The target was a protein containing a peptidase S24/S26A/S26B/S26C domain. Its binding site took in an extended segment near the N-terminus, several central loops and strands, and a strand and short helix near the C-terminus. The starting design was an 86-residue minibinder. All structures and all effects on binding reported here came from computation, not from experiment.

Target sequence: MVYDQSNGDRDPSISNVAPALQPTRYFEYPEISWVQAGAAREAVQVLNVVDCKRHTSDAWAGPHGFWLKVVGPSMTANVGTTFPEGVLILVAPDVEPMNGQYVVARMKATHETTFKQFVKDAGQMFLKPLNTSFPTLEVDDTWEIVGTVVDAKWPRSTFKL

Starting binder sequence: DINFIGIPDALLEELNKRIPDKVDSVMLLRRSDGTYVLIIIFELDSGELIQIRVTLTEEELDKINITVDKILDDVEEVLKKVEKQN

This is the structural model for those sequences.
């Protein structure tokens, strides 16, 4: 809906505020910890999520989607796409990533997790930070993709007093 | 593809000052045409979630410290209309 004050006397620049086309369905997913995200996929699926915070999205992340809260600066960029600390990312474990999408990955031996841009170049795959002060990692068989990021938002807690 | 970008401090500060108790979530996205869309999701008293979209030019976003009051005035007026109809 185009926001209007009264018939015929609104400045056209004011018409840029409107209700969005409302989605037909919202989905809820639990917020889990990065330690939980590093666990084996089967263990994540059986976690008790009843006591977890839940957040909505109009994006479908499959039956096993979950939110993570971004920590650290490696995906913070000054220009363009950025995921600053405190942003929620919705991870879809069943979505295979395409070049340029964002992923959560786990090192199989250590369960160390990382959030990075998935990049394909000349048949090689990389985990690229948006912050150029951090190194790009090559994806080899020591890494496992946990899931693809399909939504991001600042949560309600950002705005509470 | 997600074209999520960071929200300017001035916008976050004014949202927190003016309408923090109704805000569910906020997104700022860059479109392929170089314009920006601010999406604010509000929770109405009924529990219903609604999205209000603000389309911003690059100039409006660059000058957000000047334009934010006007933008939020307009957002609040739209929110009042939606609440009245609900």
């Amino acid at each position: 809906m185009v926001y209007d004050q009264s018939n015929g006397d609104r400045d056209p620049s004011i018409s840029n505020v409107a209700p969005a086309l409302q989605p037909t369905r919202y989905f809820e997913y639990p917020e889990i910890s990065w330690v939980q995200a590093g666990a084996a996929r089967e263990a994540v699926q059986v976690l008790n999520v009843v006591d977890c915070k839940r957040h909505t999205s109009d994006a479908w992340a499959g039956p096993h989607g979950f939110w993570l809260k971004v920590v650290g600066p490696s995906m913070t960029a000054n220009v363009g796409t950025t995921f600053p600390e405190g942003v929620l990312i919705l991870v879809a474990p069943d979505v295979e990533p395409m070049n340029g999408q964002y992923v959560v990955a786990r090192m199989k031996a250590t369960h160390e997790t990382t959030f990075k841009q998935f990049v394909k170049d000349a048949g090689q795959m990389f985990l690229k930070p948006l912050n150029t002060s951090f190194p790009t990692l090559e994806v080899d068989d020591t890494w496992e993709i946990v899931g693809t990021v399909v939504d991001a938002k600042w949560p309600r807690s950002t705005f509470k007093l | 593809d997600i074209n999520f970008i960071g929200i300017p401090d001035a916008l976050l500060e004014e949202l927190n000052k003016r309408i923090p108790d109704k805000v569910d979530s906020v997104m700022l996205l860059r479109r392929s045409d170089g314009t920006y869309v601010l999406i604010i999701i509000f929770e109405l008293d009924s529990g219903e979630l609604i999205q209000i979209r603000v389309t911003l030019t690059e100039e409006e976003l660059d000058k957000i410290n000047i334009t934010v009051d006007k933008i939020l005035d307009d957002v609040e007026e739209v929110l009042k209309k939606v609440e009245k109809q609900n």

In the starting model, binder strand 3 paired with the target backbone at N16, A18 and A20, while binder strand 1 paired with target W154 and R156. Binder helix 1 lay against target F159, helix 2 against target V17 and P19, and the N-terminal loop near target F83. Each trial was compared with the parent, the best design up to that point. Every swap refers to a binder position.

In trial 1, the predicted consequence of D24->G + L49->F + R53->I was much weaker binding. No reliable pose was obtained. In the parent, D24 on strand 1 had formed a salt bridge with target K153 and a backbone hydrogen bond with target R156. On strand 3, L49 had rested on target Y26 and T56, and R53 had paired with target A18. Glycine removed a charge and may have loosened the strand, but the effects of the swaps could not be separated.

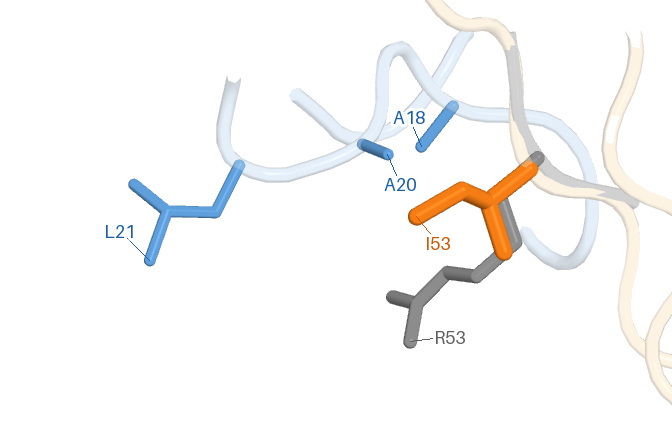
R53->I, overlaid on the parent's pose near target A18, A20 and L21, with the old side chain in gray, the new one in orange and target residues in blue. Throughout, dashed lines are the polar contacts of just the one model drawn; the text follows the consensus of the predictions, so the two can differ.

In trial 2, the binder carrying L12->K + V26->L + T55->M + D74->G was predicted to bind far more loosely. It had no dependable pose. Binder L12 on helix 1 and V26 on strand 1 had both contacted target F159, T55 had paired with target N16, and D74 on helix 2 had touched target V17. A charge or extra bulk beside the F159 ring could have been costly, as could glycine within a helix.

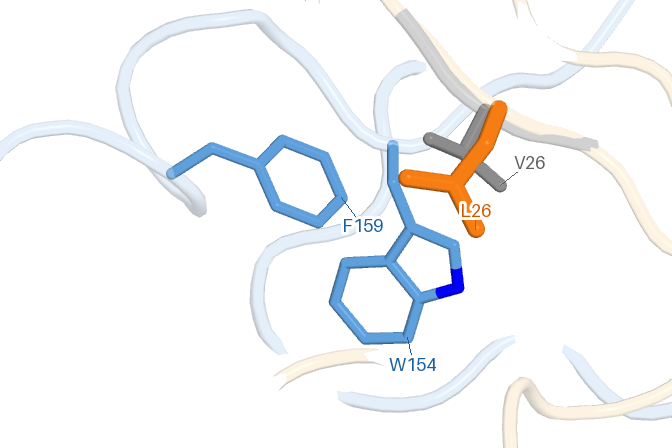
V26->L, overlaid on the parent's pose beside target W154 and F159.

In trial 3, when D74->W was applied alone, predicted binding fell sharply. The complex could not be modelled with confidence. The small, acidic D74 had lain against target V17, and an indole may have been too large for the space between helix 2 and the target's N-terminal segment.

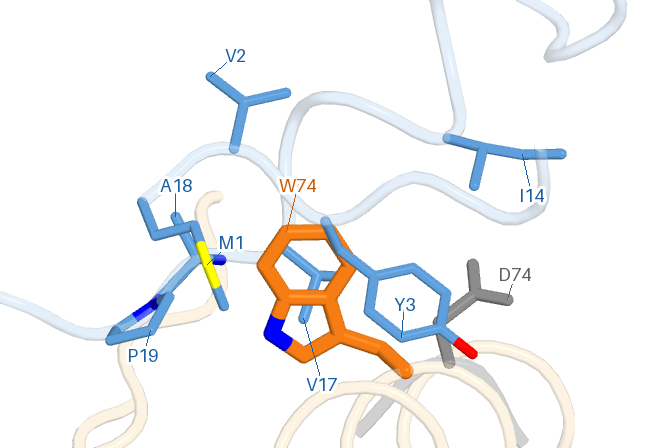
D74->W, overlaid on the parent's pose among target Y3, I14, V17 and nearby residues.

In trial 4, the computed consequence of V82->M was greatly strengthened binding. Binder V82 on helix 2 had made no consistent contact, whereas methionine reached target P19. Its longer, flexible, nonpolar side chain probably extended the hydrophobic surface that binder V78 already laid over target V17 and P19. The gain came despite the loss of a backbone hydrogen bond between binder F4 and target T82. This variant became the parent.

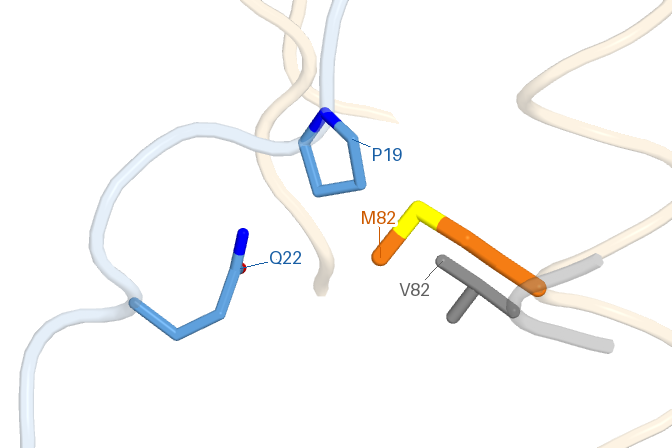
V82->M beside target P19 and Q22.

In trial 5, the binder with F4->K + D33->S + D74->N was predicted to hold the target much more loosely. Its placement was uncertain. Binder F4, in the N-terminal loop, had nestled against target F83 and A152, a nonpolar patch that lysine would be expected to suit poorly. The loop residue D33 had no regular target contact, and asparagine kept the size of D74 beside target V17 while removing its charge. Loss of the aromatic ring was a plausible cause, though it was not tested alone.

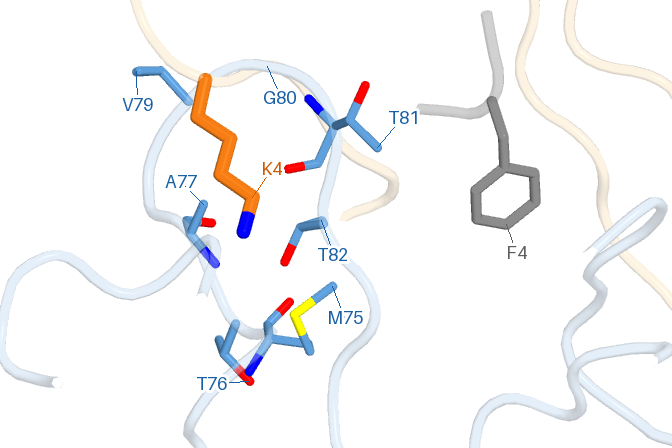
F4->K, overlaid on the parent's pose near target G80, T81 and T82.

In trial 6, applying L12->F + E43->G + L49->I + M82->I sent predicted binding steeply down. No convincing pose emerged. Binder L12 had contacted target W154 and F159, E43 on strand 2 had formed a salt bridge with target R156, L49 had met target Y26 and T56, and M82 had reached target P19. The swaps deleted that acidic group and reshaped the nonpolar contacts, so the loss could have had several sources.

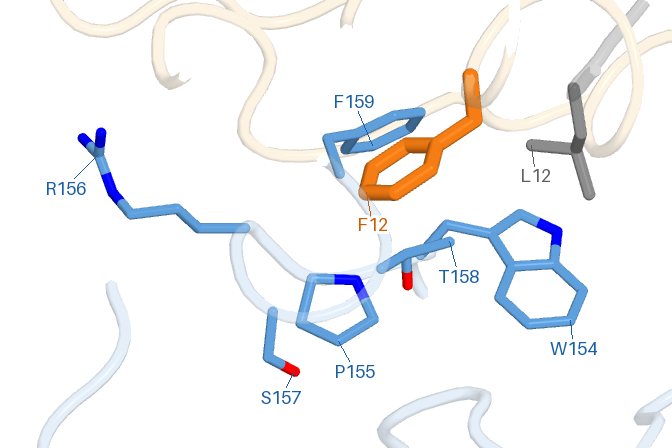
L12->F, overlaid on the parent's pose near target W154 through F159.

In trial 7, the modelled consequence of F4->W + D21->F + I41->F was severely weakened binding. The variant lacked a trustworthy pose. Binder F4 had lain on target F83 and A152, while D21 in a loop and I41 on strand 2 had only grazed target K160 and Y26, respectively. Every swap added aromatic bulk, which may have crowded the interface or the binder's own fold.

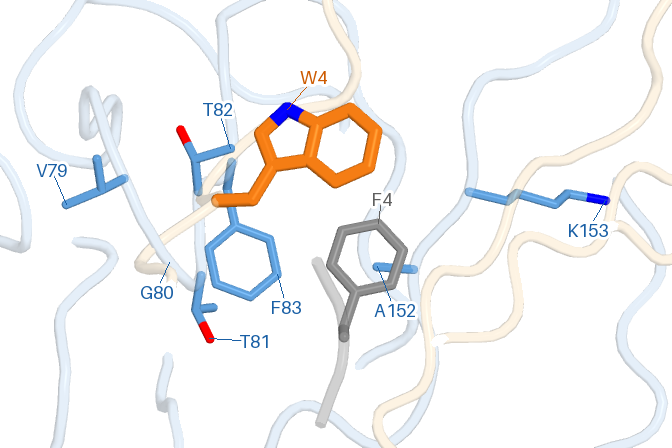
F4->W, overlaid on the parent's pose near target T81, F83, A152 and K153.

In trial 8, the binder carrying I2->L + N16->S + V26->A + M27->K was predicted to bind more tightly. On strand 1, M27 had only brushed target A152 and K153, but lysine formed a salt bridge with target D151. Binder A26 kept the backbone bond to target W154 and the contact with F159. Binder S16 also stayed on target F159, and position 2 had no stable contact before or after. Elsewhere, binder D21 and Q51 gained hydrogen bonds to target R156 and D58, respectively. The new charge pair was a likely contributor, although no variant isolated it. All of these swaps were carried forward.

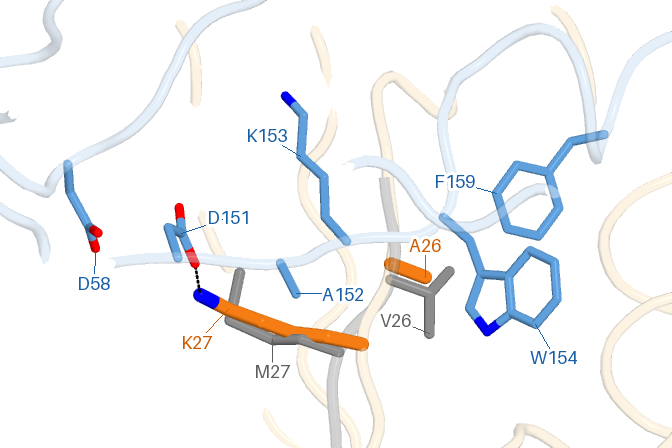
V26->A + M27->K near target D151, K153, W154 and F159.

In trial 9, once I5->T + D24->R + D74->Y was applied, computed binding dropped markedly. Binder D24 had formed salt bridges with target K153 and R156. Arginine kept the backbone bond but placed a positive charge next to R156, which was probably repulsive. Binder T5 hydrogen-bonded to the backbone of target G80, which I5 had only skimmed, and Y74 extended from target V17 to Y3 and I14. These additions did not compensate: the pose shifted, and binder L49 and Q51 lost contacts with target T56, Q22 and P23.

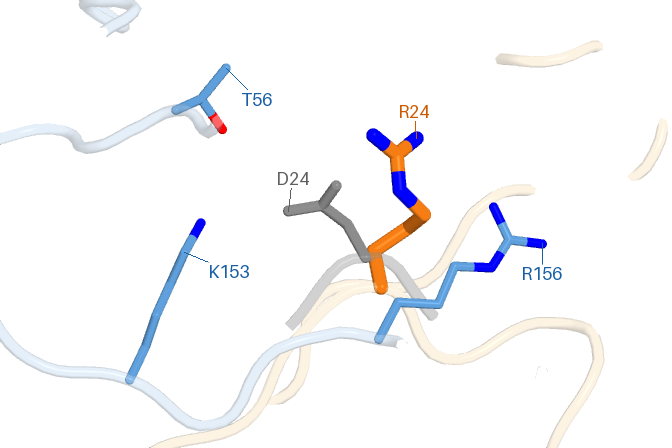
D24->R beside target T56, K153 and R156.

In trial 10, the predicted consequence of G6->Q + R53->Q + T55->I was stronger binding. On strand 3, Q53 kept the backbone pairing with target A18 and the contact with A20, while I55 kept the pairing with target N16 and added a backbone hydrogen bond to it. Isoleucine favors strand geometry and may have steadied this edge. Binder Q6, like the glycine before it, touched the target only lightly. Nearby, binder F4 gained contacts with target V87 and K153 and left D151, and binder D21 lost its bond to target R156. These modest changes did not clearly explain the gain. The variant became the parent.

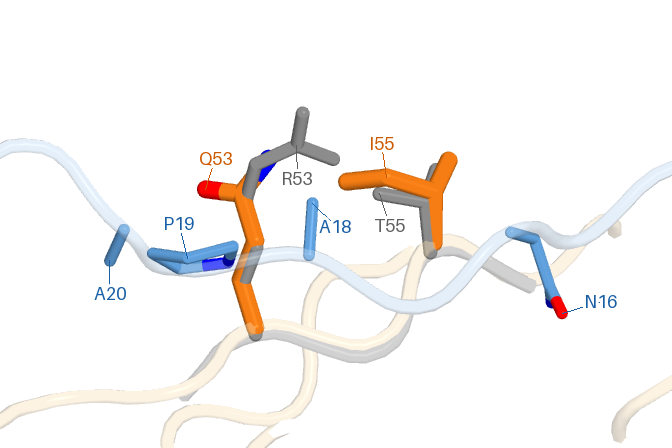
R53->Q + T55->I along target N16, A18, P19 and A20.

In trial 11, the binder with V23->Y + A26->Y + I50->T + I52->W was predicted to bind much less tightly. Binder V23 and A26 had both contacted target F159. As tyrosines, they lay against target R156 and W154 instead, and binder L12 also lost F159. On strand 3, where both isoleucines had been marginal, T50 gained a hydrogen bond to target Q22 and W52 met target A18 and P19. The large rings may have disrupted the pocket around F159 at a cost greater than these additions.

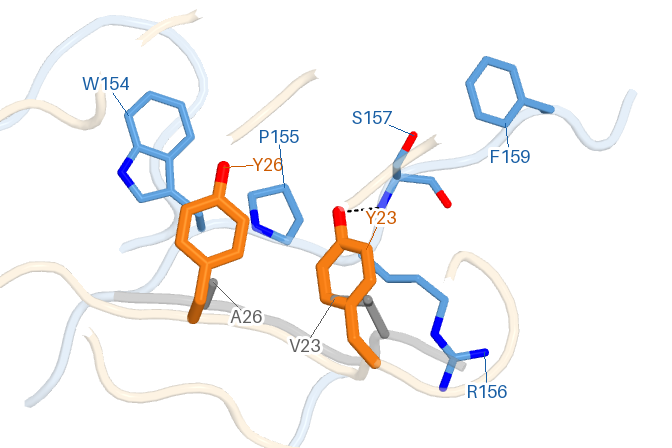
A26->Y + V23->Y near target W154, R156, S157 and F159.

In trial 12, when Q51->K was applied, predicted binding stayed about level. Lysine on strand 3 retained the backbone bonds to target A20 and Q22 and the contact with P23. It exchanged the glutamine's hydrogen bonds to target Y26 and D58 for a salt bridge with D58, apparently an even trade. The parent was kept.

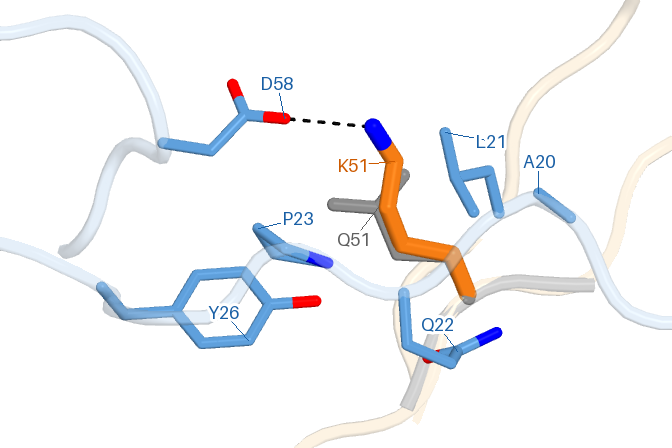
Q51->K near target A20, Q22, P23, Y26 and D58.

In trial 13, the computed consequence of L49->K was greatly weakened binding. No credible pose remained. Binder L49 had sat against target Y26 and T56, and lysine probably brought a charge into a place suited to a nonpolar group. The phenylalanine and isoleucine tried here earlier had accompanied other swaps, so the shape requirement remained unresolved.

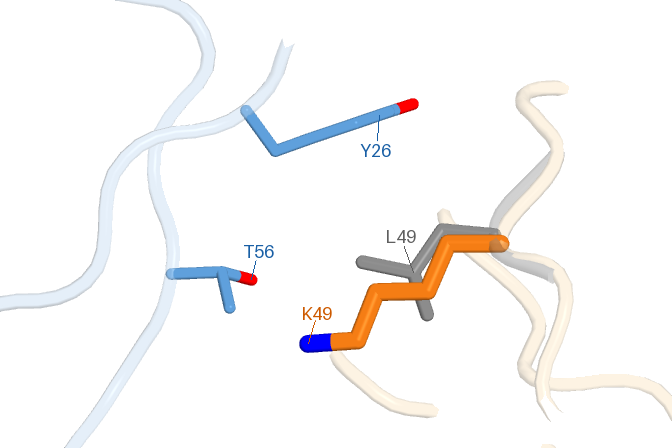
L49->K, overlaid on the parent's pose beside target Y26 and T56.

In trial 14, the binder carrying S16->A was predicted to bind much as the parent did. Both side chains contacted target F159 from helix 1, suggesting that the serine hydroxyl contributed little. The swap was not retained.

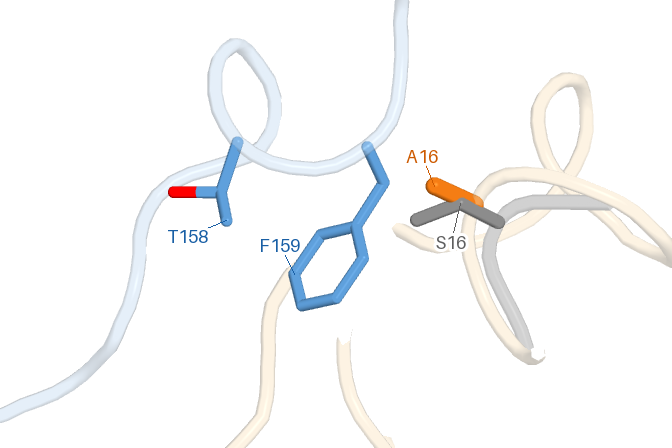
S16->A beside target T158 and F159.

In trial 15, applying S25->G + I39->L + Q51->R left predicted binding essentially flat. Binder R51 behaved like the earlier lysine, keeping the backbone bonds and forming a salt bridge with target D58. Glycine on strand 1 gave up the contact of S25 with target K153, while position 39 on strand 2 still only grazed target A20. Binder D24 gained a hydrogen bond to target T56, so small gains and losses may have cancelled. The parent was unchanged.

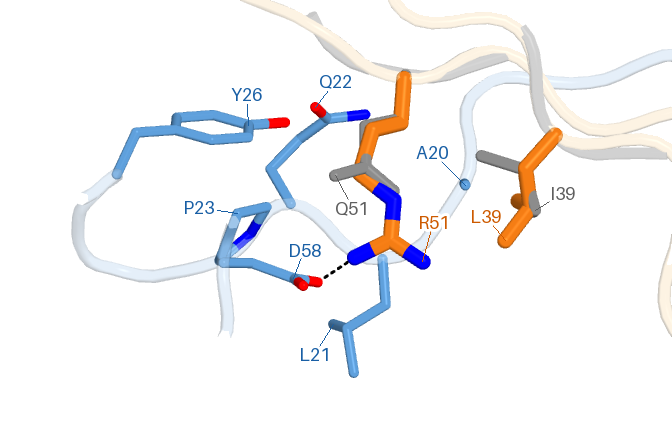
Q51->R + I39->L near target A20, P23, Y26 and D58.

In trial 16, the predicted consequence of F4->H + Q6->E + S16->A was a large loss of binding. The pose could not be established. Because S16->A had been neutral alone, the loop swaps were the likelier cause. Binder F4 had lain among target F83, V87, A152 and K153, where the more polar histidine may have fitted poorly. Glutamate also added a charge where Q6 had brushed target T82, P84 and W154.

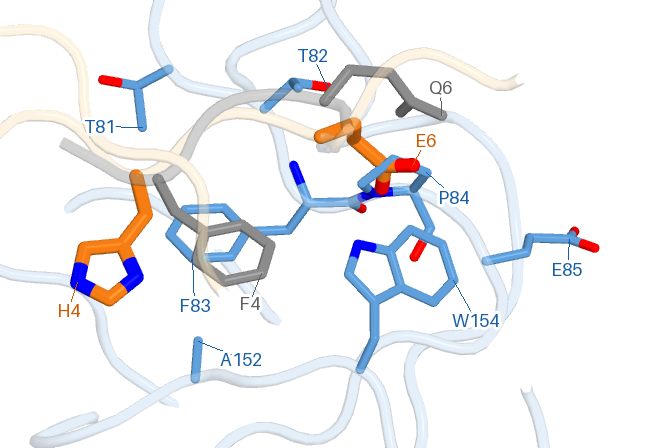
F4->H + Q6->E, overlaid on the parent's pose near target T82, F83, P84, A152 and W154.

The best design overall was that of trial 10, which carried I2->L + G6->Q + N16->S + V26->A + M27->K + R53->Q + T55->I + V82->M. It had a confidently modelled interface and was predicted to bind far more strongly than the starting design.

Final binder sequence: DLNFIQIPDALLEELSKRIPDKVDSAKLLRRSDGTYVLIIIFELDSGELIQIQVILTEEELDKINITVDKILDDVEEVLKKMEKQN

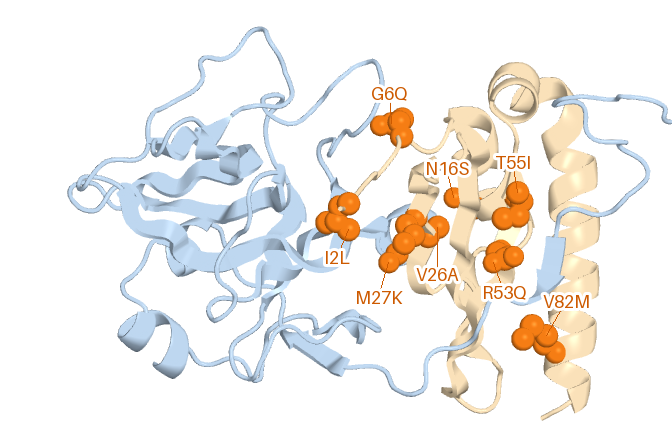
The final complex, with the target in pale blue, the binder in pale orange and side chains that differ from the start as orange spheres.

Overall, the predictions favored a binder that paired its backbone with both target edges: positions 51, 53 and 55 with target A20, A18 and N16, and positions 24 and 26 with target R156 and W154. Around this frame they favored nonpolar side chains of suitable size. Single swaps supported methionine at binder 82 over target P19 and leucine rather than lysine at 49 against target Y26 and T56. Combined swaps pointed less firmly to phenylalanine at binder 4 by target F83, and to compact residues at 12, 23 and 26 around target F159. The preferred charge pattern placed acids at binder 24 and 43 toward the target's K153 and R156 patch, and lysine at 27 toward target D151. Binder 51 accepted glutamine, lysine or arginine, and 16 accepted serine or alanine. The predictions argued against tryptophan at binder 74, where no replacement for aspartate appeared in an improved design, and more tentatively against a positive charge at 24 or large rings crowding target F159.